# Substitutions in a nanobody against a PqqD family protein

The target is a PqqD family protein, or possibly one domain of it, from unclassified Theionarchaea. Its site combines a strand edge, a short loop and neighbouring helices.

Target sequence: MNVSDTDVFKALTELIVMSEEEDGIYLYNFNTGREYTTNNTGKEILELCGDKTVREIAEIMAERHEGDFDFVLQDVKNFFEMVLEAGFVEKGDTE

Starting nanobody: QVQLVESGGGLVQAGGSLRLSCTASGRTSSIKAMAWFRQAPGKERDRVSAIELPYELRWYHDSVKGRFTISRDNAKNTVYLQMNSLKPEDTAVYYCAASLQPNPESPEGYDYWGQGTQVTVSS

Folding the sequences together gives this model.
Amino acid sequence: MNVSDTDVFKALTELIVMSEEEDGIYLYNFNTGREYTTNNTGKEILELCGDKTVREIAEIMAERHEGDFDFVLQDVKNFFEMVLEAGFVEKGDTE
Amino acid sequence: QVQLVESGGGLVQAGGSLRLSCTASGRTSSIKAMAWFRQAPGKERDRVSAIELPYELRWYHDSVKGRFTISRDNAKNTVYLQMNSLKPEDTAVYYCAASLQPNPESPEGYDYWGQGTQVTVSS
Repeated sequence: MNVSDTDVFKALTELIVMSEEEDGIYLYNFNTGREYTTNNTGKEILELCGDKTVREIAEIMAERHEGDFDFVLQDVKNFFEMVLEAGFVEKGDTE
Repeated sequence: QVQLVESGGGLVQAGGSLRLSCTASGRTSSIKAMAWFRQAPGKERDRVSAIELPYELRWYHDSVKGRFTISRDNAKNTVYLQMNSLKPEDTAVYYCAASLQPNPESPEGYDYWGQGTQVTVSS
């Protein structure tokens, strides 16, 4: 797992398309040709990144969706690992 | 501890559509990803599409983009593969697979497998 609780991620907005869909968001990376979609809950995670740590996002998501924090934290970490590897986000500065 | 049951395969003409279903039962809460693989005679199993849970991050092999759609019905623990604009080269046995790990790319990363369902596309 290359994602930690304290990481802050930001979308690579100059390199990707992020297009809202009825049931989520579509992602395309111009450099790699990688293409993913995610549901409305995954869209929330992407909207929350930029200035919040992974832990803070997991806290918000667990509260919004009445989820167990430890399970939600792991699910958020898994999500970021995927979108990081695919080139949709990058690790930002810690702050 | 997880059983996967596939359905929906069959014979269809080129240009036609099929929808495959895969219902998971057992300890399904630990599943982190589900995928469809296909295997034509003499070929290796290739990943066609995958969905990572719970945020439904969806991936498609380049050969099926724009034609196939993976989806999930959470209430039924069922994953679907909607296959449109089918071509003879889509002919294969299609397998549903589930993983306790997020997004494995190879068959070795999948912990549970269905029995397979035949899809045959005639010209």

Numbering is sequential along each chain. Structures and effects on binding are all computed, not measured. Each variant is made from the working design, the best so far, and compared with it.

## Y55W and E56L

Problem: What do these CDR2 substitutions do to affinity?

Solution: They lower predicted affinity sharply, leaving no reliable pose. Binder Y55 originally nestles among target T41, G42, I45, D75, V76 and F79, while binder E56 touches target N39. Tryptophan may be too bulky, but neither substitution is isolated.

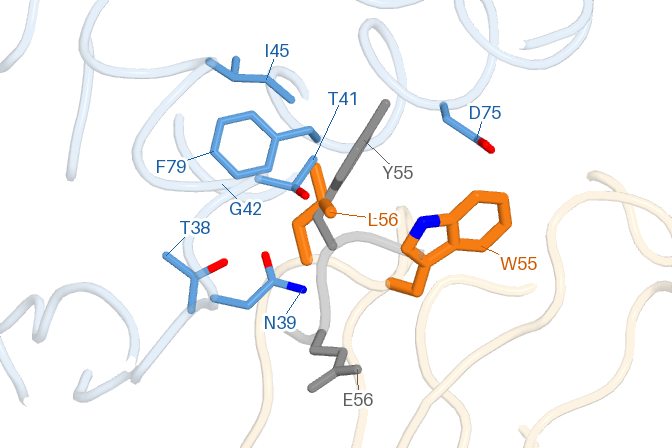
Y55W and E56L near target N39, I45 and F79, with old side chains gray, new ones orange and target residues blue. Here and below, any dashes link polar atoms that lie close in one sampled model; the text counts only contacts that most of the models share.

## K32R, E52A and R58H

Problem: Is this variant a poorer binder than the working design?

Solution: Yes, far poorer by prediction, with no dependable pose. Originally, K32 in CDR1 forms a salt bridge with target D75; in CDR2, E52 touches target M82 and R58 pairs backbones with target T37. Any of these changes could be responsible.

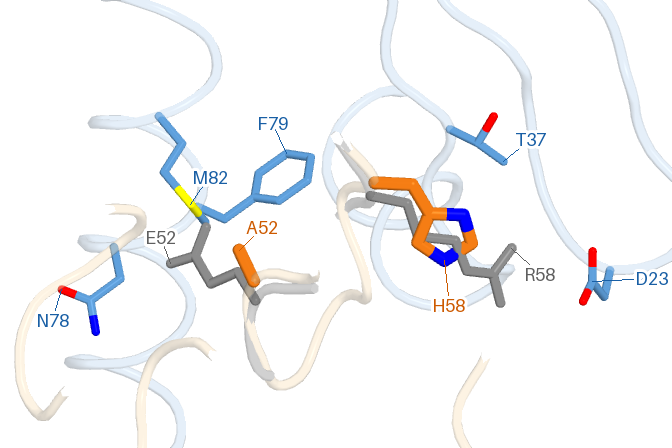
R58H and E52A with target T37, F79 and M82.

## L57V

Problem: Consider L57V in CDR2. Does it raise, lower or preserve binding?

Solution: It raises predicted binding and joins the working design. Valine keeps leucine's contacts with target Y36 and M82 but trades V83 for F79, while binder Y55 loses target V76. A compact hydrophobic side chain probably fits this patch better.

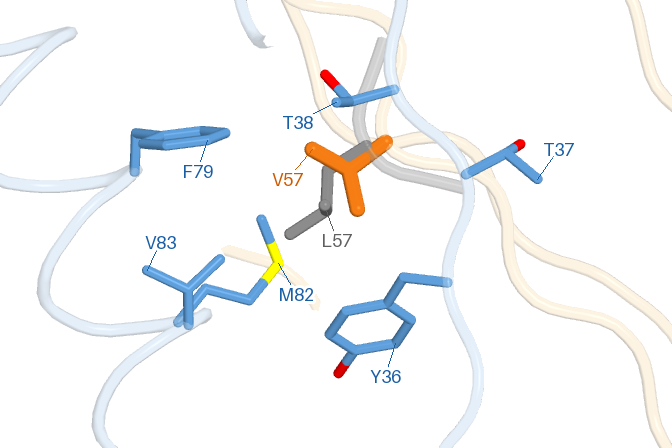
L57V with target Y36, F79, M82 and V83.

## Y55M

Problem: Good idea or bad idea for binding?

Solution: Bad idea; predicted binding drops. The pose changes, and methionine meets target Y36, M82 and V83 instead of tyrosine's pocket. A flat ring may be needed to hold the loop there.

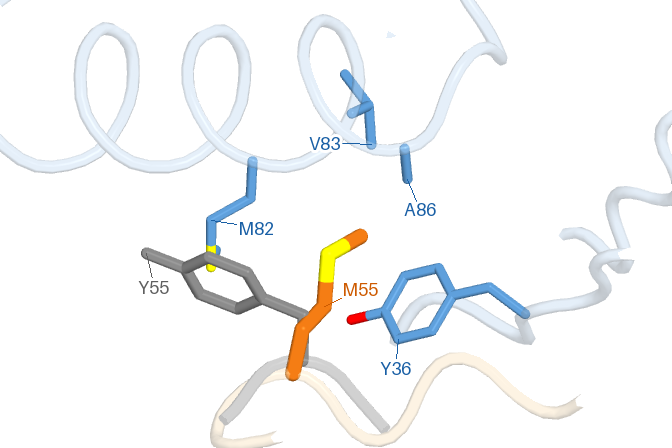
Y55M with target Y36, M82 and V83, the old binder laid onto the new pose.

## R58I and S106P

Problem: What does this pair do to affinity?

Solution: It raises predicted affinity, and both are carried forward. Isoleucine keeps the backbone hydrogen bond to target T37. Position 106 in CDR3 makes no lasting contact as either residue, but proline may reshape the loop: binder N103 gains a hydrogen bond to target E85, and binder E105 loses a salt bridge with target R34.

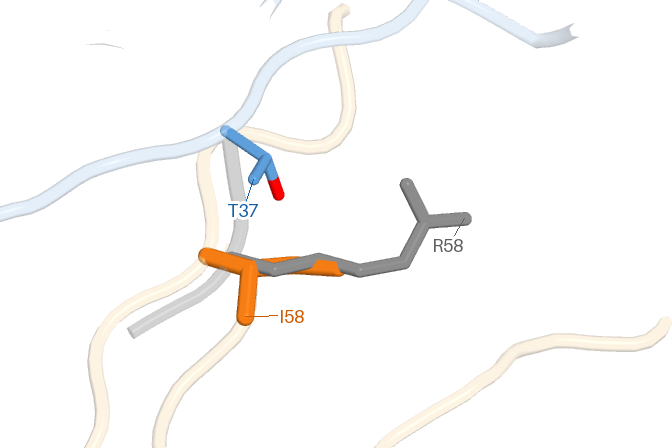
R58I beside target T37.

## P54T

Problem: Does this CDR2 substitution make a poorer binder?

Solution: Yes, by prediction. Threonine still touches target D75 but loses proline's backbone hydrogen bond to target N39. Proline's rigidity may help shape this turn.

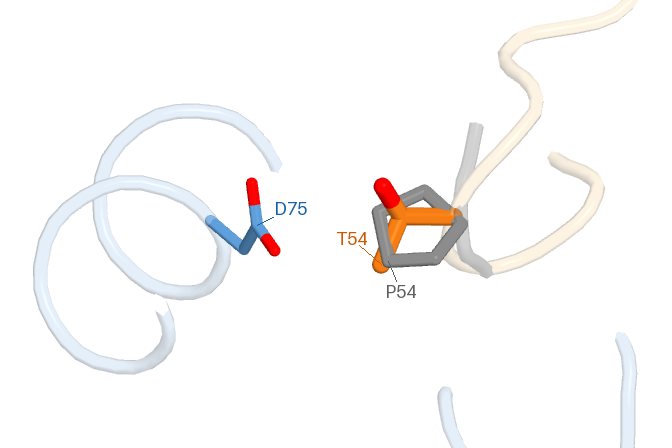
P54T beside target D75.

## P54T, Y55F and N103S

Problem: Do these together raise, lower or preserve binding?

Solution: They lower predicted binding greatly. T54 keeps the bond to target N39 but leaves D75. F55 stays in the pocket without touching target G42, and S103 retains target M82 but loses the bond to E85. These losses may compound.

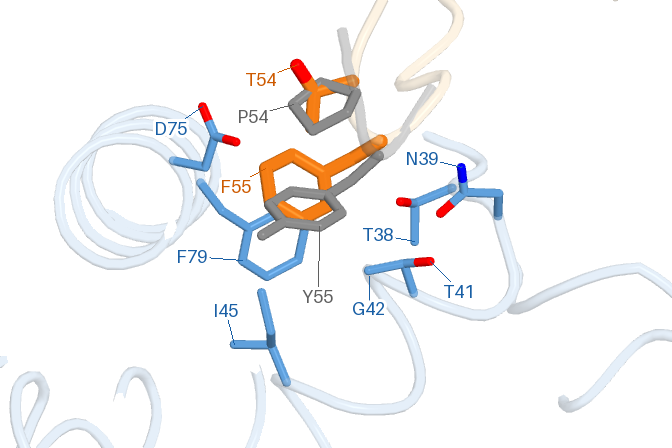
Y55F and P54T with target N39, G42, D75 and F79.

## P54T and Y55F

Problem: Is this pair a good idea for binding?

Solution: No, predicted binding drops, though less than with N103S included. T54 holds both target N39 and D75, while F55 gives up target G42 and adds a backbone hydrogen bond to N39. Such similar contacts hardly explain the drop.

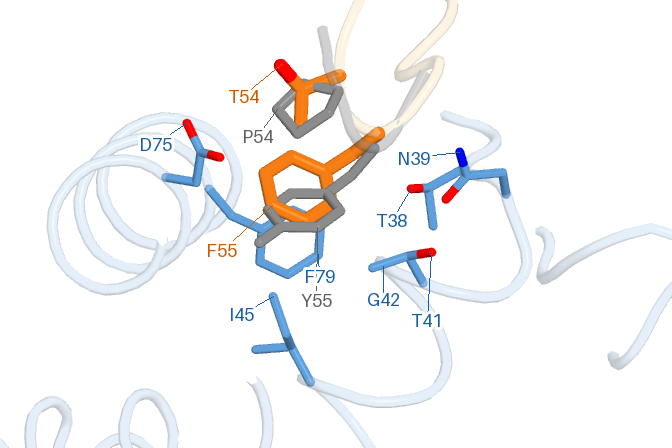
Y55F and P54T with target T38, N39, I45 and D75.

## N103S

Problem: What does N103S alone do to affinity?

Solution: Predicted affinity is essentially unchanged, and N103 stays. The shorter serine loses the hydrogen bond to target E85 and only grazes M82. That bond seems dispensable when the rest is intact.

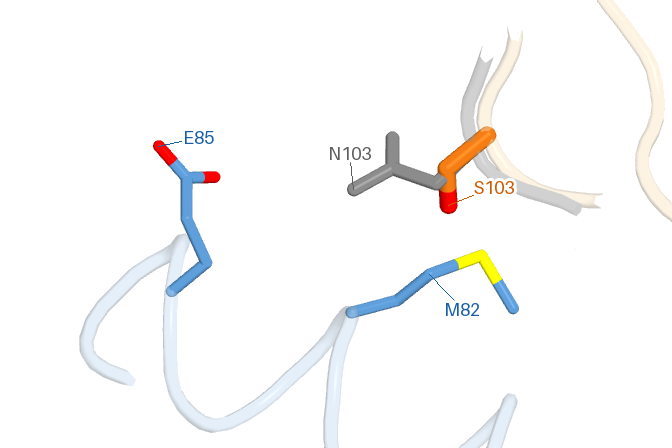
N103S with target M82 and E85.

## Y55R and P102Y

Problem: Is this variant a poorer binder?

Solution: Yes, it is predicted to be much poorer and finds no convincing pose. Arginine would bring charge into a largely hydrophobic pocket, while tyrosine replaces a CDR3 proline resting against target N78. Either could be disruptive.

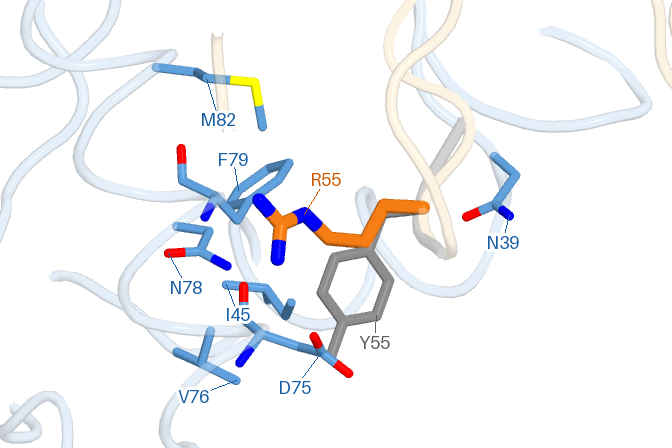
Y55R with target I45, D75 and F79, the variant laid onto the earlier design's pose.

## I58R

Problem: Consider restoring arginine. Does it raise, lower or preserve binding?

Solution: It preserves predicted binding, and I58 stays. Both residues bond to target T37 through the backbone. This points to S106P as the source of that pair's earlier gain.

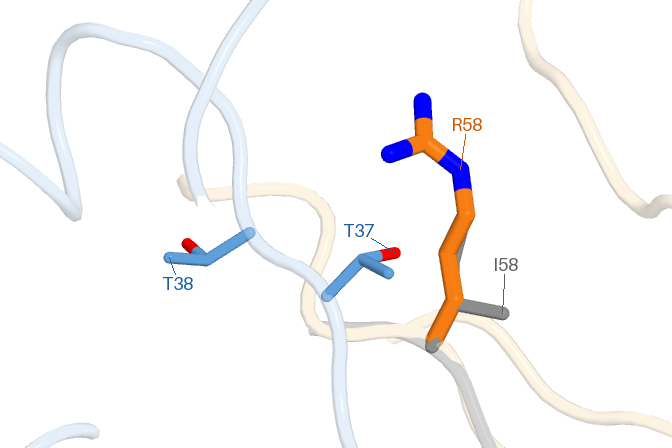
I58R with target T37 and T38.

## V57T

Problem: Good idea or bad idea?

Solution: Bad idea; predicted binding falls steeply. Threonine keeps target Y36, touches M82 and hydrogen-bonds to T38, but loses F79, while binder N103 leaves target M82. Since threonine resembles valine in shape, the likely cost is a hydroxyl in a hydrophobic patch.

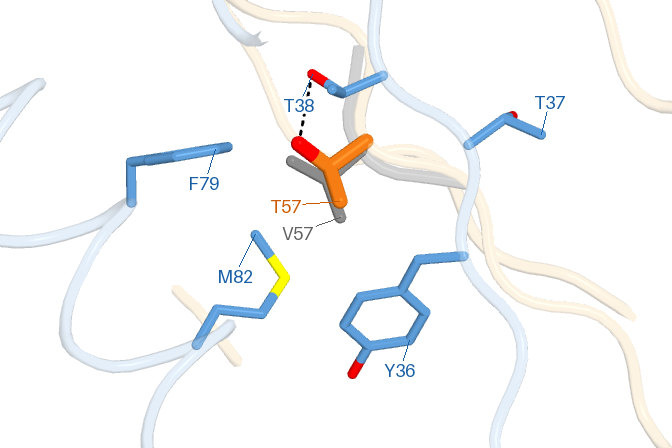
V57T with target Y36, T38, F79 and M82.

## P54T, Y55F and E105F

Problem: What do these substitutions do to affinity?

Solution: They raise predicted affinity, and all enter the working design. T54 only brushes target N39 and D75, F55 keeps the pocket, and binder V57 loses target F79. Where E105 had no lasting contact, phenylalanine lies against target R34 and Y36, and binder P104 now reaches target Y36 and M82.

Because P54T with Y55F was unfavorable, E105F makes the difference. Its ring probably anchors CDR3, even though binder D62 now approaches the like-charged target E35.

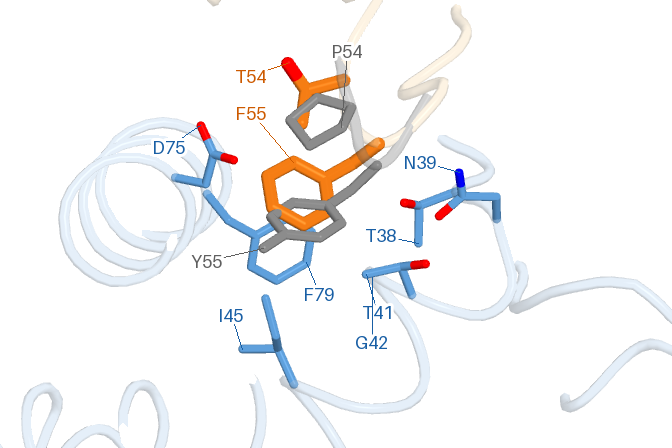
Y55F and P54T with target N39, I45, D75 and F79.

## V57Y

Problem: Does V57Y make a poorer binder?

Solution: Yes, far poorer by prediction, with no trustworthy pose. Valine fits against target Y36 and M82, where tyrosine probably lacks room.

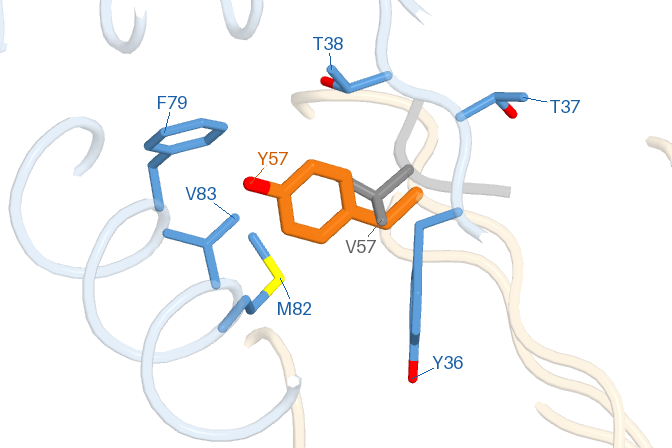
V57Y with target Y36, F79 and M82.

## I58S

Problem: Does I58S raise, lower or preserve binding?

Solution: It lowers predicted binding greatly. Serine loses the backbone bond to target T37 and only skims the strand. Binder E56 leaves target N39, and framework K65 loses its salt bridge with target E35. Isoleucine and arginine may support the paired backbone better than small serine.

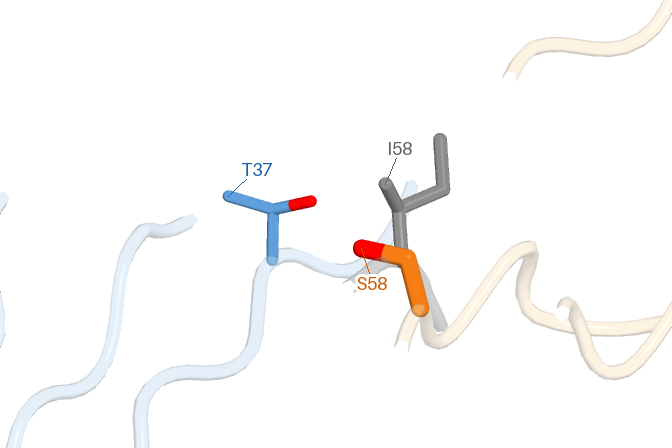
I58S beside target T37.

## F55Y

Problem: Is restoring tyrosine a good idea?

Solution: No, predicted binding drops sharply. Tyrosine regains target G42 but gives up a backbone bond to N39. In CDR3, P104 loses target Y36 and F105 loses target R34. Tyrosine served earlier designs, so its hydroxyl may shift the binder in a way that hurts only this arrangement.

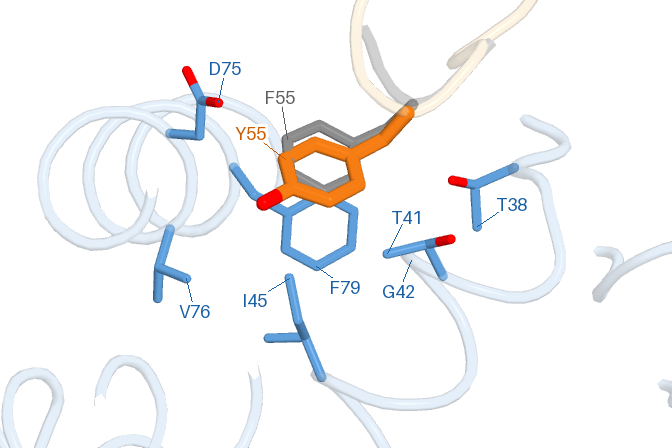
F55Y with target G42, I45, D75 and F79.

## What the target wants

The best design overall carries P54T, Y55F, L57V, R58I, E105F and S106P. It has a confidently modelled interface and is predicted to bind far better than the start.

Final nanobody: QVQLVESGGGLVQAGGSLRLSCTASGRTSSIKAMAWFRQAPGKERDRVSAIELTFEVIWYHDSVKGRFTISRDNAKNTVYLQMNSLKPEDTAVYYCAASLQPNPFPPEGYDYWGQGTQVTVSS

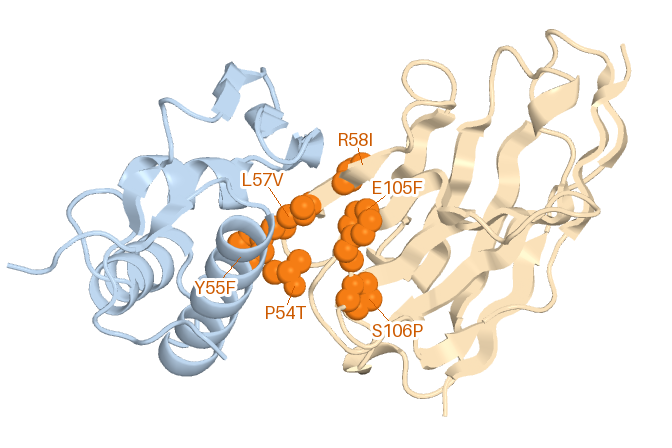
The final complex, target pale blue and binder pale orange, with side chains that differ from the start as orange spheres.

The predictions favor a CDR2 that hydrogen-bonds along target T37 to N39. Binder position 55 needs an aromatic ring against target T41, I45, D75 and F79, with phenylalanine preferred in the final setting. Position 57 needs a small hydrophobic side chain against target Y36 and M82, and position 58 needs to keep its backbone paired, as isoleucine and arginine do.

In CDR3, the predictions favor phenylalanine at 105 against target R34 and Y36, and probably proline at 106. Threonine at 54 is carried along without any demonstrated benefit. They argue against methionine at 55, polar or bulky residues at 57 and serine at 58. Tryptophan and arginine at 55 are also suspect, though tested only in combination.